Engineer: The target is stage VI sporulation protein F from Paenibacillaceae, possibly just one domain of it. Its site is mostly helical, and the binder is an antibody Fv.

Target: MRYVEYGISPELVQAVKERLKDPGLREQVKAMLQGVTKEHLQHPAAIRQLIASVSYVIDIAIDEQQTASITQFVLDQKIDPNNMFHLIKLWGMFR

Starting Fv: VH: QVQLQESGPGLVKPSETLSLTCAVSGYSISDAFMLGWIRQPPGKGLEWIGSIVPFGFTFYNPSLKSRVTISVDTSKNQFSLKLSSVTAADTAVYYCAGMFEDLLAFDNWGQGTLVTVSS VL: QSVLTQPPSVSAAPGQKVTISCSGSSSNTDKYGVSWYQQLPGTAPKLLIYDNNKRPSGIPDRFSGSKSGTSATLGITGLQTGDEADYYCGTPGSSNSIVFGGGTKLEIK

Backbone model:
């Protein structure tokens, strides 16, 4: 299922991809994601907190409508961040 | 159209670090589903060493765990393998490979480079 | 010891059919799609089959794949001398790994 169907902005996705070309920002975001568990990604409040933290680190504003759309998308994917094949599948949705 | 090419020393002394680079052309490695290293001792089978997957995560073969580092240099469109503390058992043809489509399979391989561990 | 078990060799005459088995477990071949790779002598592996039975573009339909439970099978029909190679199955394994079978040498006699 594509992220656009959730109302997630392609412009936002592209802006995030562009910022993550910076190796320093990539390492900061990667370090932040290391602590994220499967249970966090099934809890709306935890997902919203993660979105806010990533938004702050990469200096991209994410409004409430986009936050809600991303939250529902993440919930529906049932992601286990310690499963590399879930990460591969997730990547395919944003290509 | 995607091409992968391994490079690095073909001879490494025991206890030193094996270091290889894979140059990728025709595709941006930052868009790959997986970038991996696989080795094959002479006359033997394929052994997965490890991979870089999306979002910058790396996963390694447990049998090689503490000796392997795989990294990426997006500015050069290259990724690399370091294998520390090598012995004769690490003598093999080393392949880089990529998953550039969502297949859960390595769809493109480099030609391989023989690395011999010998005094 | 390979996580995925393949016969060490198979042989057949030109024009015949051969099958190559790949036995896994509930944590790999039963759970994930199986891929098959051809390695011609002195060359790199080449993807033949992914997701059990799908062919990448450019792979002729005389190469086929199937899976039943924990066992996968590569089928090759209309054998040609150029099919003489080593064949490997591969799949995701436990502990976020990629695992390969031990390989099967196909001899065309």
């Amino acid at each position: 299922m594509r992220y656009v169907e959730y109302g997630i902005s392609p412009e936002l996705v592209q802006a995030v991809k562009e910022r993550l070309k910076d190796p320093g920002l990539r390492e900061q975001v990667k370090a932040m994601l290391q602590g994220v568990t499967k249970e966090h990604l099934q809890h709306p409040a935890a997902i919203r907190q993660l979105i806010a933290s990533v938004s702050y680190v990469i200096d991209i504003a994410i409004d409430e409508q986009q936050t809600a759309s991303i939250t529902q998308f993440v919930l529906d994917q049932k992601i286990d961040p310690n499963n590399m094949f879930h990460l591969i599948k997730l990547w395919g949705m944003f290509r | 159209q995607v091409q992968l090419q391994e490079s690095g020393p073909g001879l490494v002394k025991p206890s030193e670090t094996l270091s290889l680079t894979c140059a990728v052309s025709g595709y941006s490695i930052s868009d790959a589903f997986m970038l991996g290293w696989i080795r094959q001792p002479p006359g033997k089978g394929l052994e997965w060493i490890g991979s870089i997957v999306p979002f910058g995560f790396t996963f390694y073969n447990p049998s090689l765990k503490s000796r392997v580092t795989i990294s990426v240099d997006t500015s050069k469109n290259q990724f690399s393998l370091k294998l520390s503390s090598v012995t004769a058992a690490d003598t093999a043809v080393y392949y880089c490979a990529g998953m550039f489509e969502d297949l859960l399979a390595f769809d493109n391989w480099g030609q391989g480079t023989l690395v011999t561990v010998s005094s | 010891q390979s996580v995925l078990t393949q016969p060490p060799s198979v042989s057949a005459a030109p024009g015949q059919k051969v099958t190559i088995s790949c036995s896994g477990s509930s944590s790999n071949t039963d759970k994930y799609g199986v891929s098959w790779y051809q390695q011609l002598p002195g060359t790199a592996p080449k993807l033949l089959i992914y997701d059990n039975n799908k062919r990448p573009s450019g792979i002729p339909d005389r190469f086929s794949g199937s899976k039943s439970g924990t066992s996968a099978t590569l089928g090759i029909t209309g054998l040609q001398t150029g099919d003489e190679a080593d064949y490997y199955c591969g799949t995701p394994g436990s502990s976020n790994s990629i695992v390969f079978g031990g390989g099967t040498k196909l001899e065309i006699k």

Analyst: The site includes target M84, F85, L87, I88 and W91, along with charged R26, K30, K89 and R95. Numbering runs sequentially along each chain. Every structure and outcome here is predicted, and nothing comes from binding measurements.

Engineer: What does heavy-chain S30L do?

Analyst: The serine only grazes target W91. The mutant outperforms the start in silico and becomes the incumbent. Leucine rests against target R26, and a more hydrophobic side chain may suit this spot.

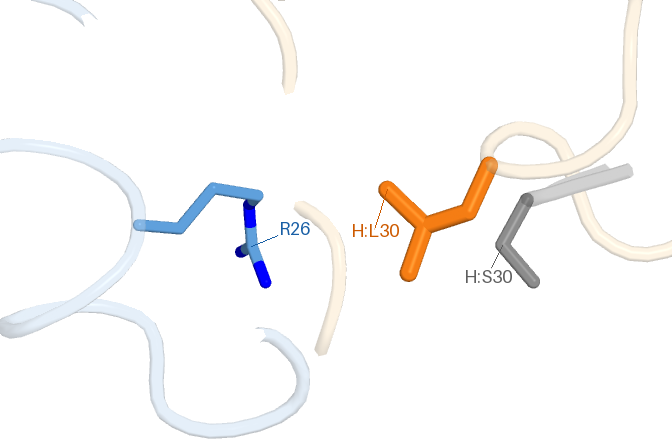
Heavy-chain S30L beside target R26, with the old side chain gray, the new one orange and target residues blue. Only one of the repeated predictions is pictured each time, with dashes for its possible hydrogen bonds; the text follows the consensus of the predictions, so the two can differ.

Engineer: And heavy-chain D102K?

Analyst: The aspartate brushes target I88. Predicted affinity is about unchanged, so the incumbent stays. Lysine finds no stable partner, while heavy-chain L103 replaces L104 against target I88, perhaps an even exchange.

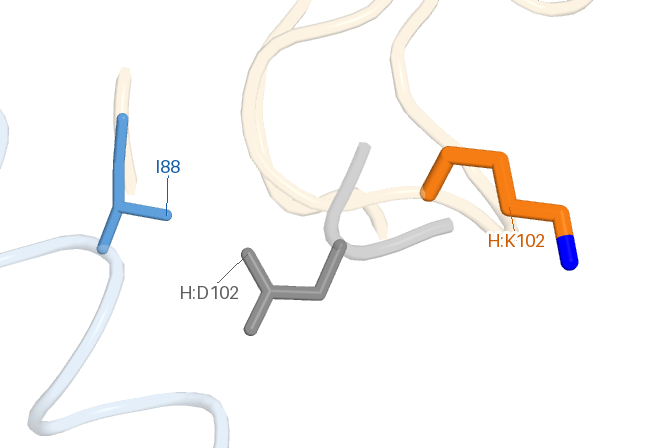
Heavy-chain D102K near target I88.

Engineer: How about heavy-chain L30V/F55A/F100M?

Analyst: L30 contacts target R26, F55 covers target L87, L90 and W91, and F100 has a backbone hydrogen bond with target R95. The combination underperforms in silico and is dropped. All three replacements make only glancing contact. Losing the F55 ring may matter, but this round cannot separate the mutations.

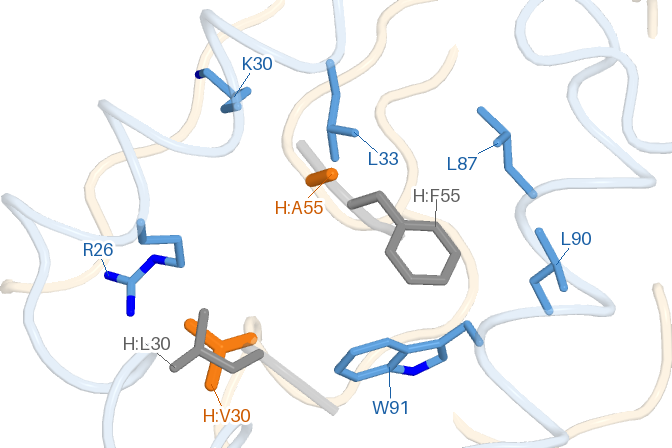
Heavy-chain L30V/F55A with target R26, K30, L33, L87, L90 and W91.

Engineer: What happens with heavy-chain F55T?

Analyst: The ring lies against target L87, L90 and W91. Replacing it is expected to reduce affinity sharply, so F55 stays. Threonine keeps only W91 of those three, and the pose shifts. A small polar side chain probably cannot span this hydrophobic patch.

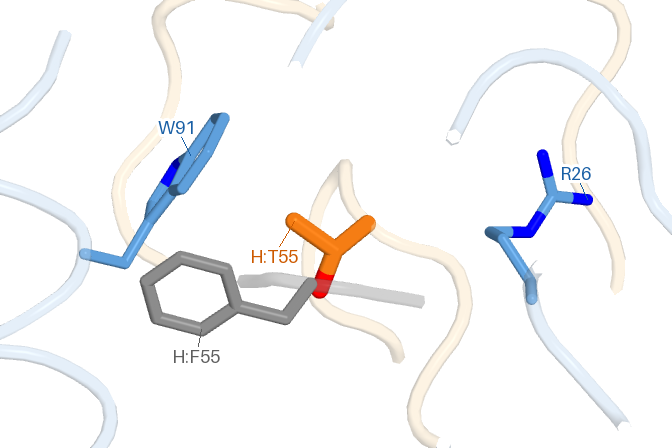
Heavy-chain F55T with target R26 and W91, the old binder overlaid on the new pose.

Engineer: And light-chain P92K?

Analyst: Proline sits against target F85. The mutant underperforms badly in silico and is discarded. No reliable pose emerges, so its contacts are unknown. A long, charged side chain may fit poorly beside that aromatic ring.

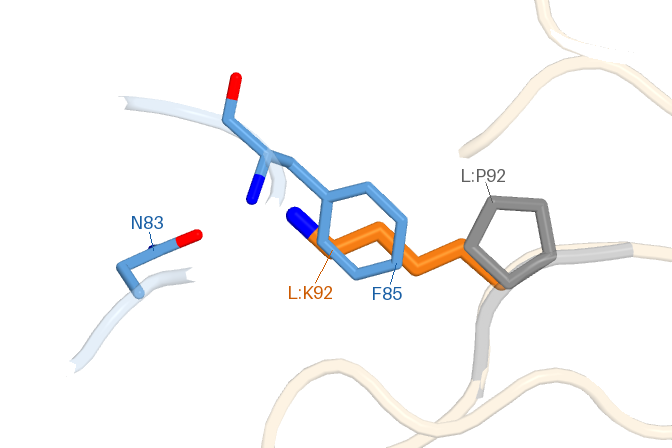
Light-chain P92K, overlaid on the earlier pose, with target N83 and F85.

Engineer: What about heavy-chain F100V?

Analyst: F100 shares a backbone hydrogen bond with target R95. The variant ties in silico and is not adopted. Valine keeps the bond, which suggests the ring is dispensable.

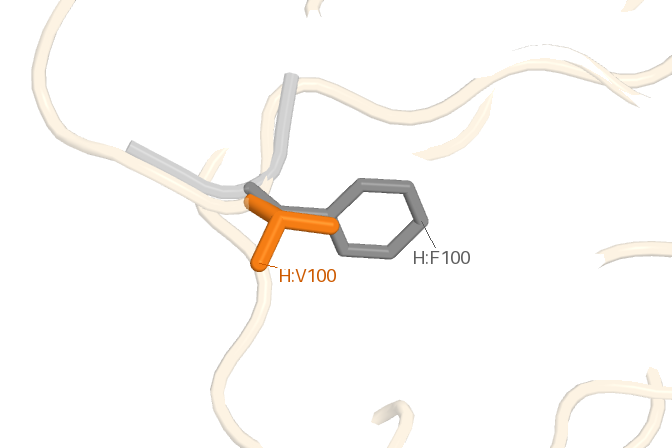
Heavy-chain F100V, with no target residue close enough to draw.

Engineer: How does heavy-chain F33Y/V53I/F59Y fare?

Analyst: F33 touches target I88, W91, G92 and R95; V53 touches target M84 and I88; F59 touches target N82, M84 and L87. Together the mutations are expected to enhance affinity, giving a new incumbent. Y33 keeps the same partners, I53 adds target L87, and Y59 retains only target M84. Heavy-chain F55 leaves target L87 and gains L20 and V29. Broader hydrophobic coverage may explain the gain, though no single mutation can be credited.

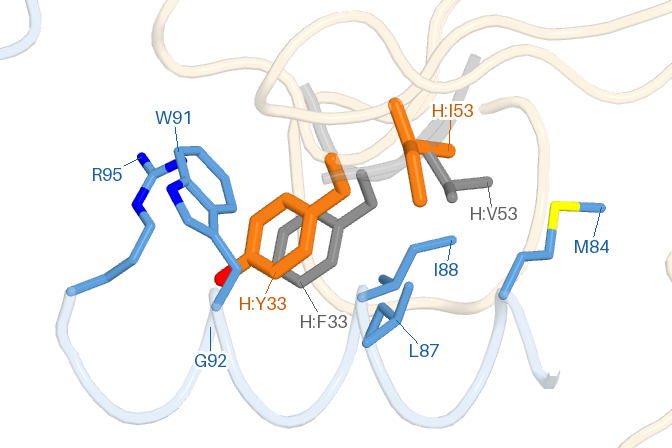
Heavy-chain F33Y/V53I with target M84, L87, I88, W91, G92 and R95.

Engineer: And light-chain P92G/N96K/S97R?

Analyst: P92 contacts target F85, N96 hydrogen-bonds to the target backbone at N82 and M84, and S97 skims target M84 and F85. The set underperforms the incumbent in silico and is dropped. Lysine lies against target N82 without those bonds, while glycine and arginine make only faint contact. The lost bonds and lost proline packing are both plausible causes.

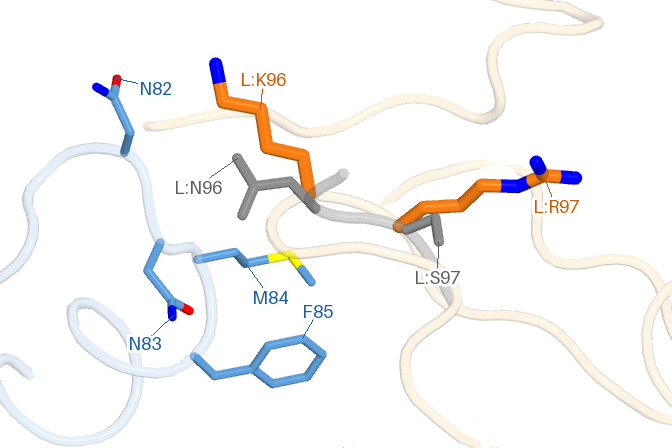
Light-chain N96K/S97R with target N82, N83, M84 and F85.

Engineer: What does heavy-chain L30V do alone?

Analyst: Leucine leans on target R26. Predicted affinity hardly moves, and L30 stays. Valine gives up that contact and just brushes target W91, so the R26 packing seems inessential here.

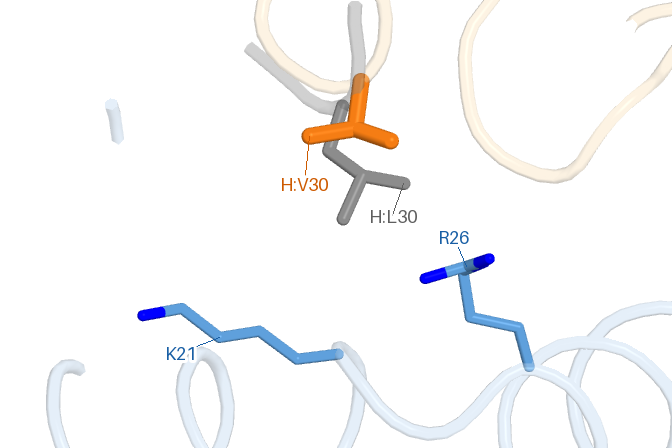
Heavy-chain L30V with target K21 and R26.

Engineer: And heavy-chain L104D?

Analyst: In this incumbent, the leucine only grazes target F85. The result is a draw in silico, so L104 remains. Both the new aspartate and heavy-chain D102 form salt bridges with target K89. The cost of stripping water from the charges may cancel their attraction.

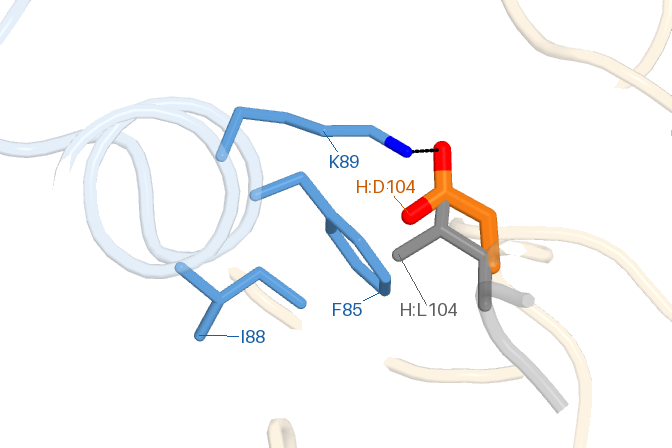
Heavy-chain L104D with target F85, I88 and K89.

Engineer: How about heavy-chain P54T?

Analyst: Proline rests on target W91. No real change in affinity is expected, and the incumbent stands. Threonine holds the same contact, so either small side chain seems adequate.

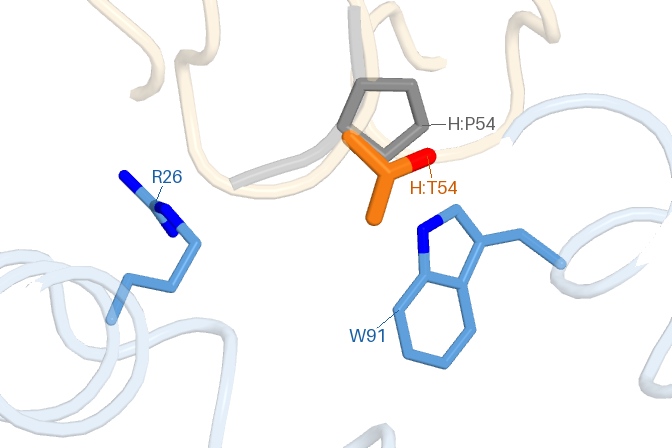
Heavy-chain P54T with target R26 and W91.

Engineer: What follows from heavy-chain Y33V?

Analyst: Tyrosine spans target I88, W91, G92 and R95. The mutant outperforms the incumbent in silico and replaces it. Valine keeps only I88 and R95 of those, but heavy-chain L104 now meets target I88 and K89, and heavy-chain F100 gains a backbone hydrogen bond with target R95. Less bulk may let the third heavy-chain binding loop settle closer.

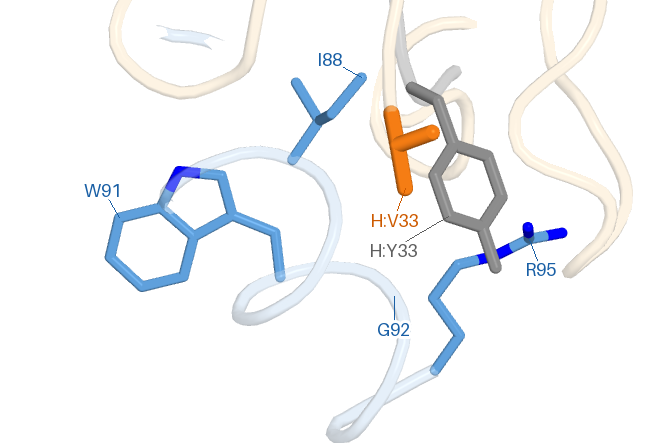
Heavy-chain Y33V with target I88, W91, G92 and R95.

Engineer: And heavy-chain I53Y?

Analyst: Isoleucine nestles among target M84, L87 and I88. This mutation is expected to reduce affinity greatly and is rejected. Tyrosine trades target L87 for F85, and heavy-chain M34 loses target M84 and I88. The larger ring probably disrupts the packing around it.

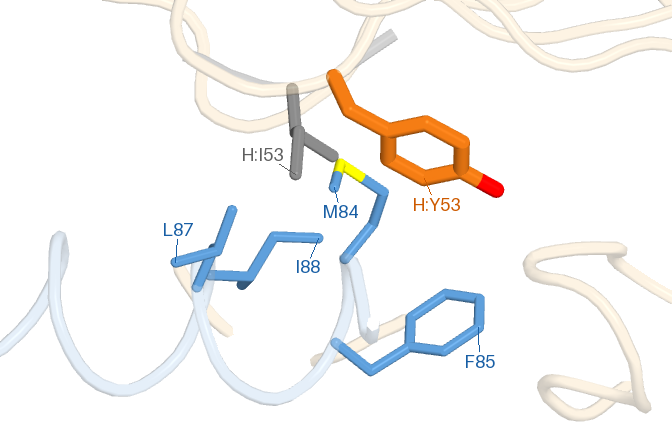
Heavy-chain I53Y with target M84, F85, L87 and I88.

Engineer: What about heavy-chain G56T/L104I with light-chain S97T?

Analyst: G56 has a backbone hydrogen bond with target K30, L104 contacts target I88 and K89, and S97 has no lasting partner. The variant underperforms by a wide margin in silico and is dropped. The K30 bond disappears, both threonines make only marginal contact, and isoleucine meets target F85 and I88. The loop may need glycine's flexibility, but that mutation is not isolated.

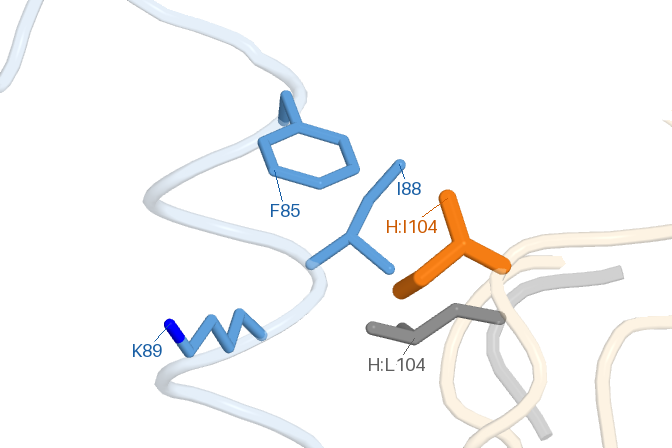
Heavy-chain L104I with target F85, I88 and K89.

Engineer: And heavy-chain V33Y/M34E/I53V?

Analyst: V33 touches target I88 and R95, M34 touches target M84 and I88, and I53 touches target M84, L87 and I88. The trio is expected to reduce affinity and is not kept. Tyrosine regains target W91 and G92, while E34 and V53 hold only target I88. Restoring tyrosine undoes an earlier gain, and a charge beside hydrophobic residues may add to the cost.

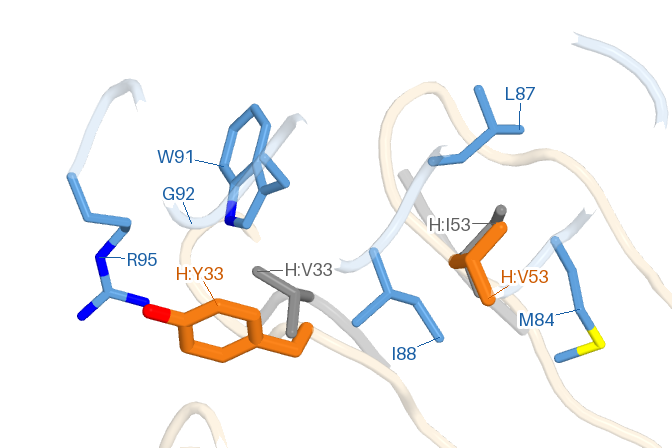
Heavy-chain V33Y/I53V with target M84, L87, I88, W91, G92 and R95.

Engineer: What does light-chain S97N do?

Analyst: Serine makes no persistent target contact. The mutant comes out level in silico, so S97 stays. Asparagine merely skims target M84 and F85, probably too lightly to matter.

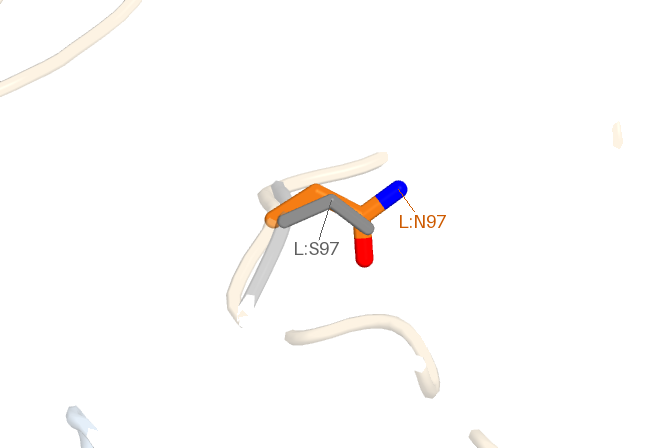
Light-chain S97N, with no target residue close enough to draw.

Engineer: And heavy-chain D31L/F57N with light-chain P92L?

Analyst: D31 brushes target R95, F57 lies against target K30 and Q34, and P92 meets target F85. In silico the variant underperforms heavily, leaving the incumbent in place. L31 gains a backbone hydrogen bond with target R95 and L92 contacts target M84 and F85, but N57 only grazes target P81 and L87. Losing the ring or the rigid proline could be responsible.

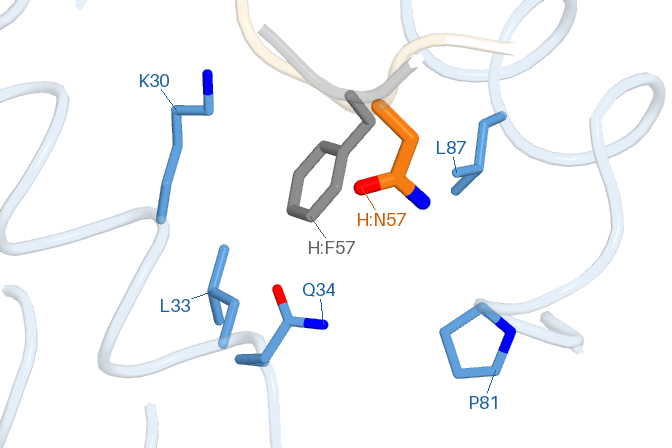
Heavy-chain F57N with target K30, L33, Q34, P81 and L87.

Engineer: Which design is best overall?

Analyst: The one carrying heavy-chain S30L/F33V/V53I/F59Y. It far outperforms the start in silico, and its interface is confidently predicted.

Final Fv: VH: QVQLQESGPGLVKPSETLSLTCAVSGYSILDAVMLGWIRQPPGKGLEWIGSIIPFGFTYYNPSLKSRVTISVDTSKNQFSLKLSSVTAADTAVYYCAGMFEDLLAFDNWGQGTLVTVSS VL: QSVLTQPPSVSAAPGQKVTISCSGSSSNTDKYGVSWYQQLPGTAPKLLIYDNNKRPSGIPDRFSGSKSGTSATLGITGLQTGDEADYYCGTPGSSNSIVFGGGTKLEIK

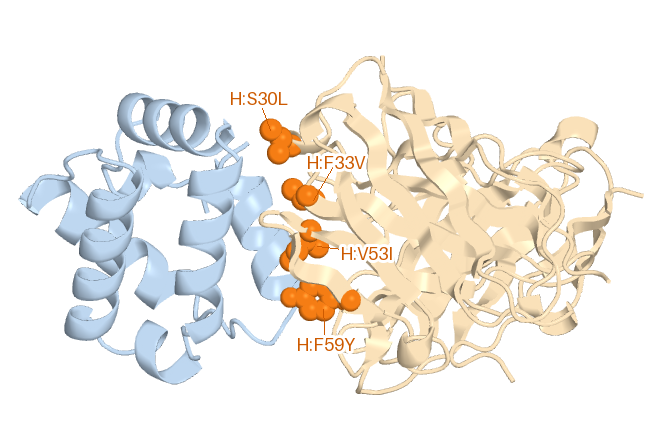
The final complex, with the target pale blue, the binder pale orange and side chains that differ from the start as orange spheres.

Engineer: So what does this target want from a binder?

Analyst: The predictions favor well-fitted hydrophobic side chains. On the heavy chain, that means a large ring at 55, reaching target L20, V29, L33 and W91; a branched aliphatic residue at 53, against target M84, L87 and I88; and compact valine over tyrosine at 33. Light-chain P92 is favored beside target F85, and heavy-chain Y27, F100, E101 and D102 supply polar contacts to target R95. Keeping heavy-chain M34, G56 and F57 and light-chain N96 also looks sensible, though that evidence comes from combined mutations.

The predictions disfavor shrinking heavy-chain 55, putting tyrosine at heavy-chain 53 or putting lysine at light-chain 92, and added salt bridges to target K89 bring no expected gain.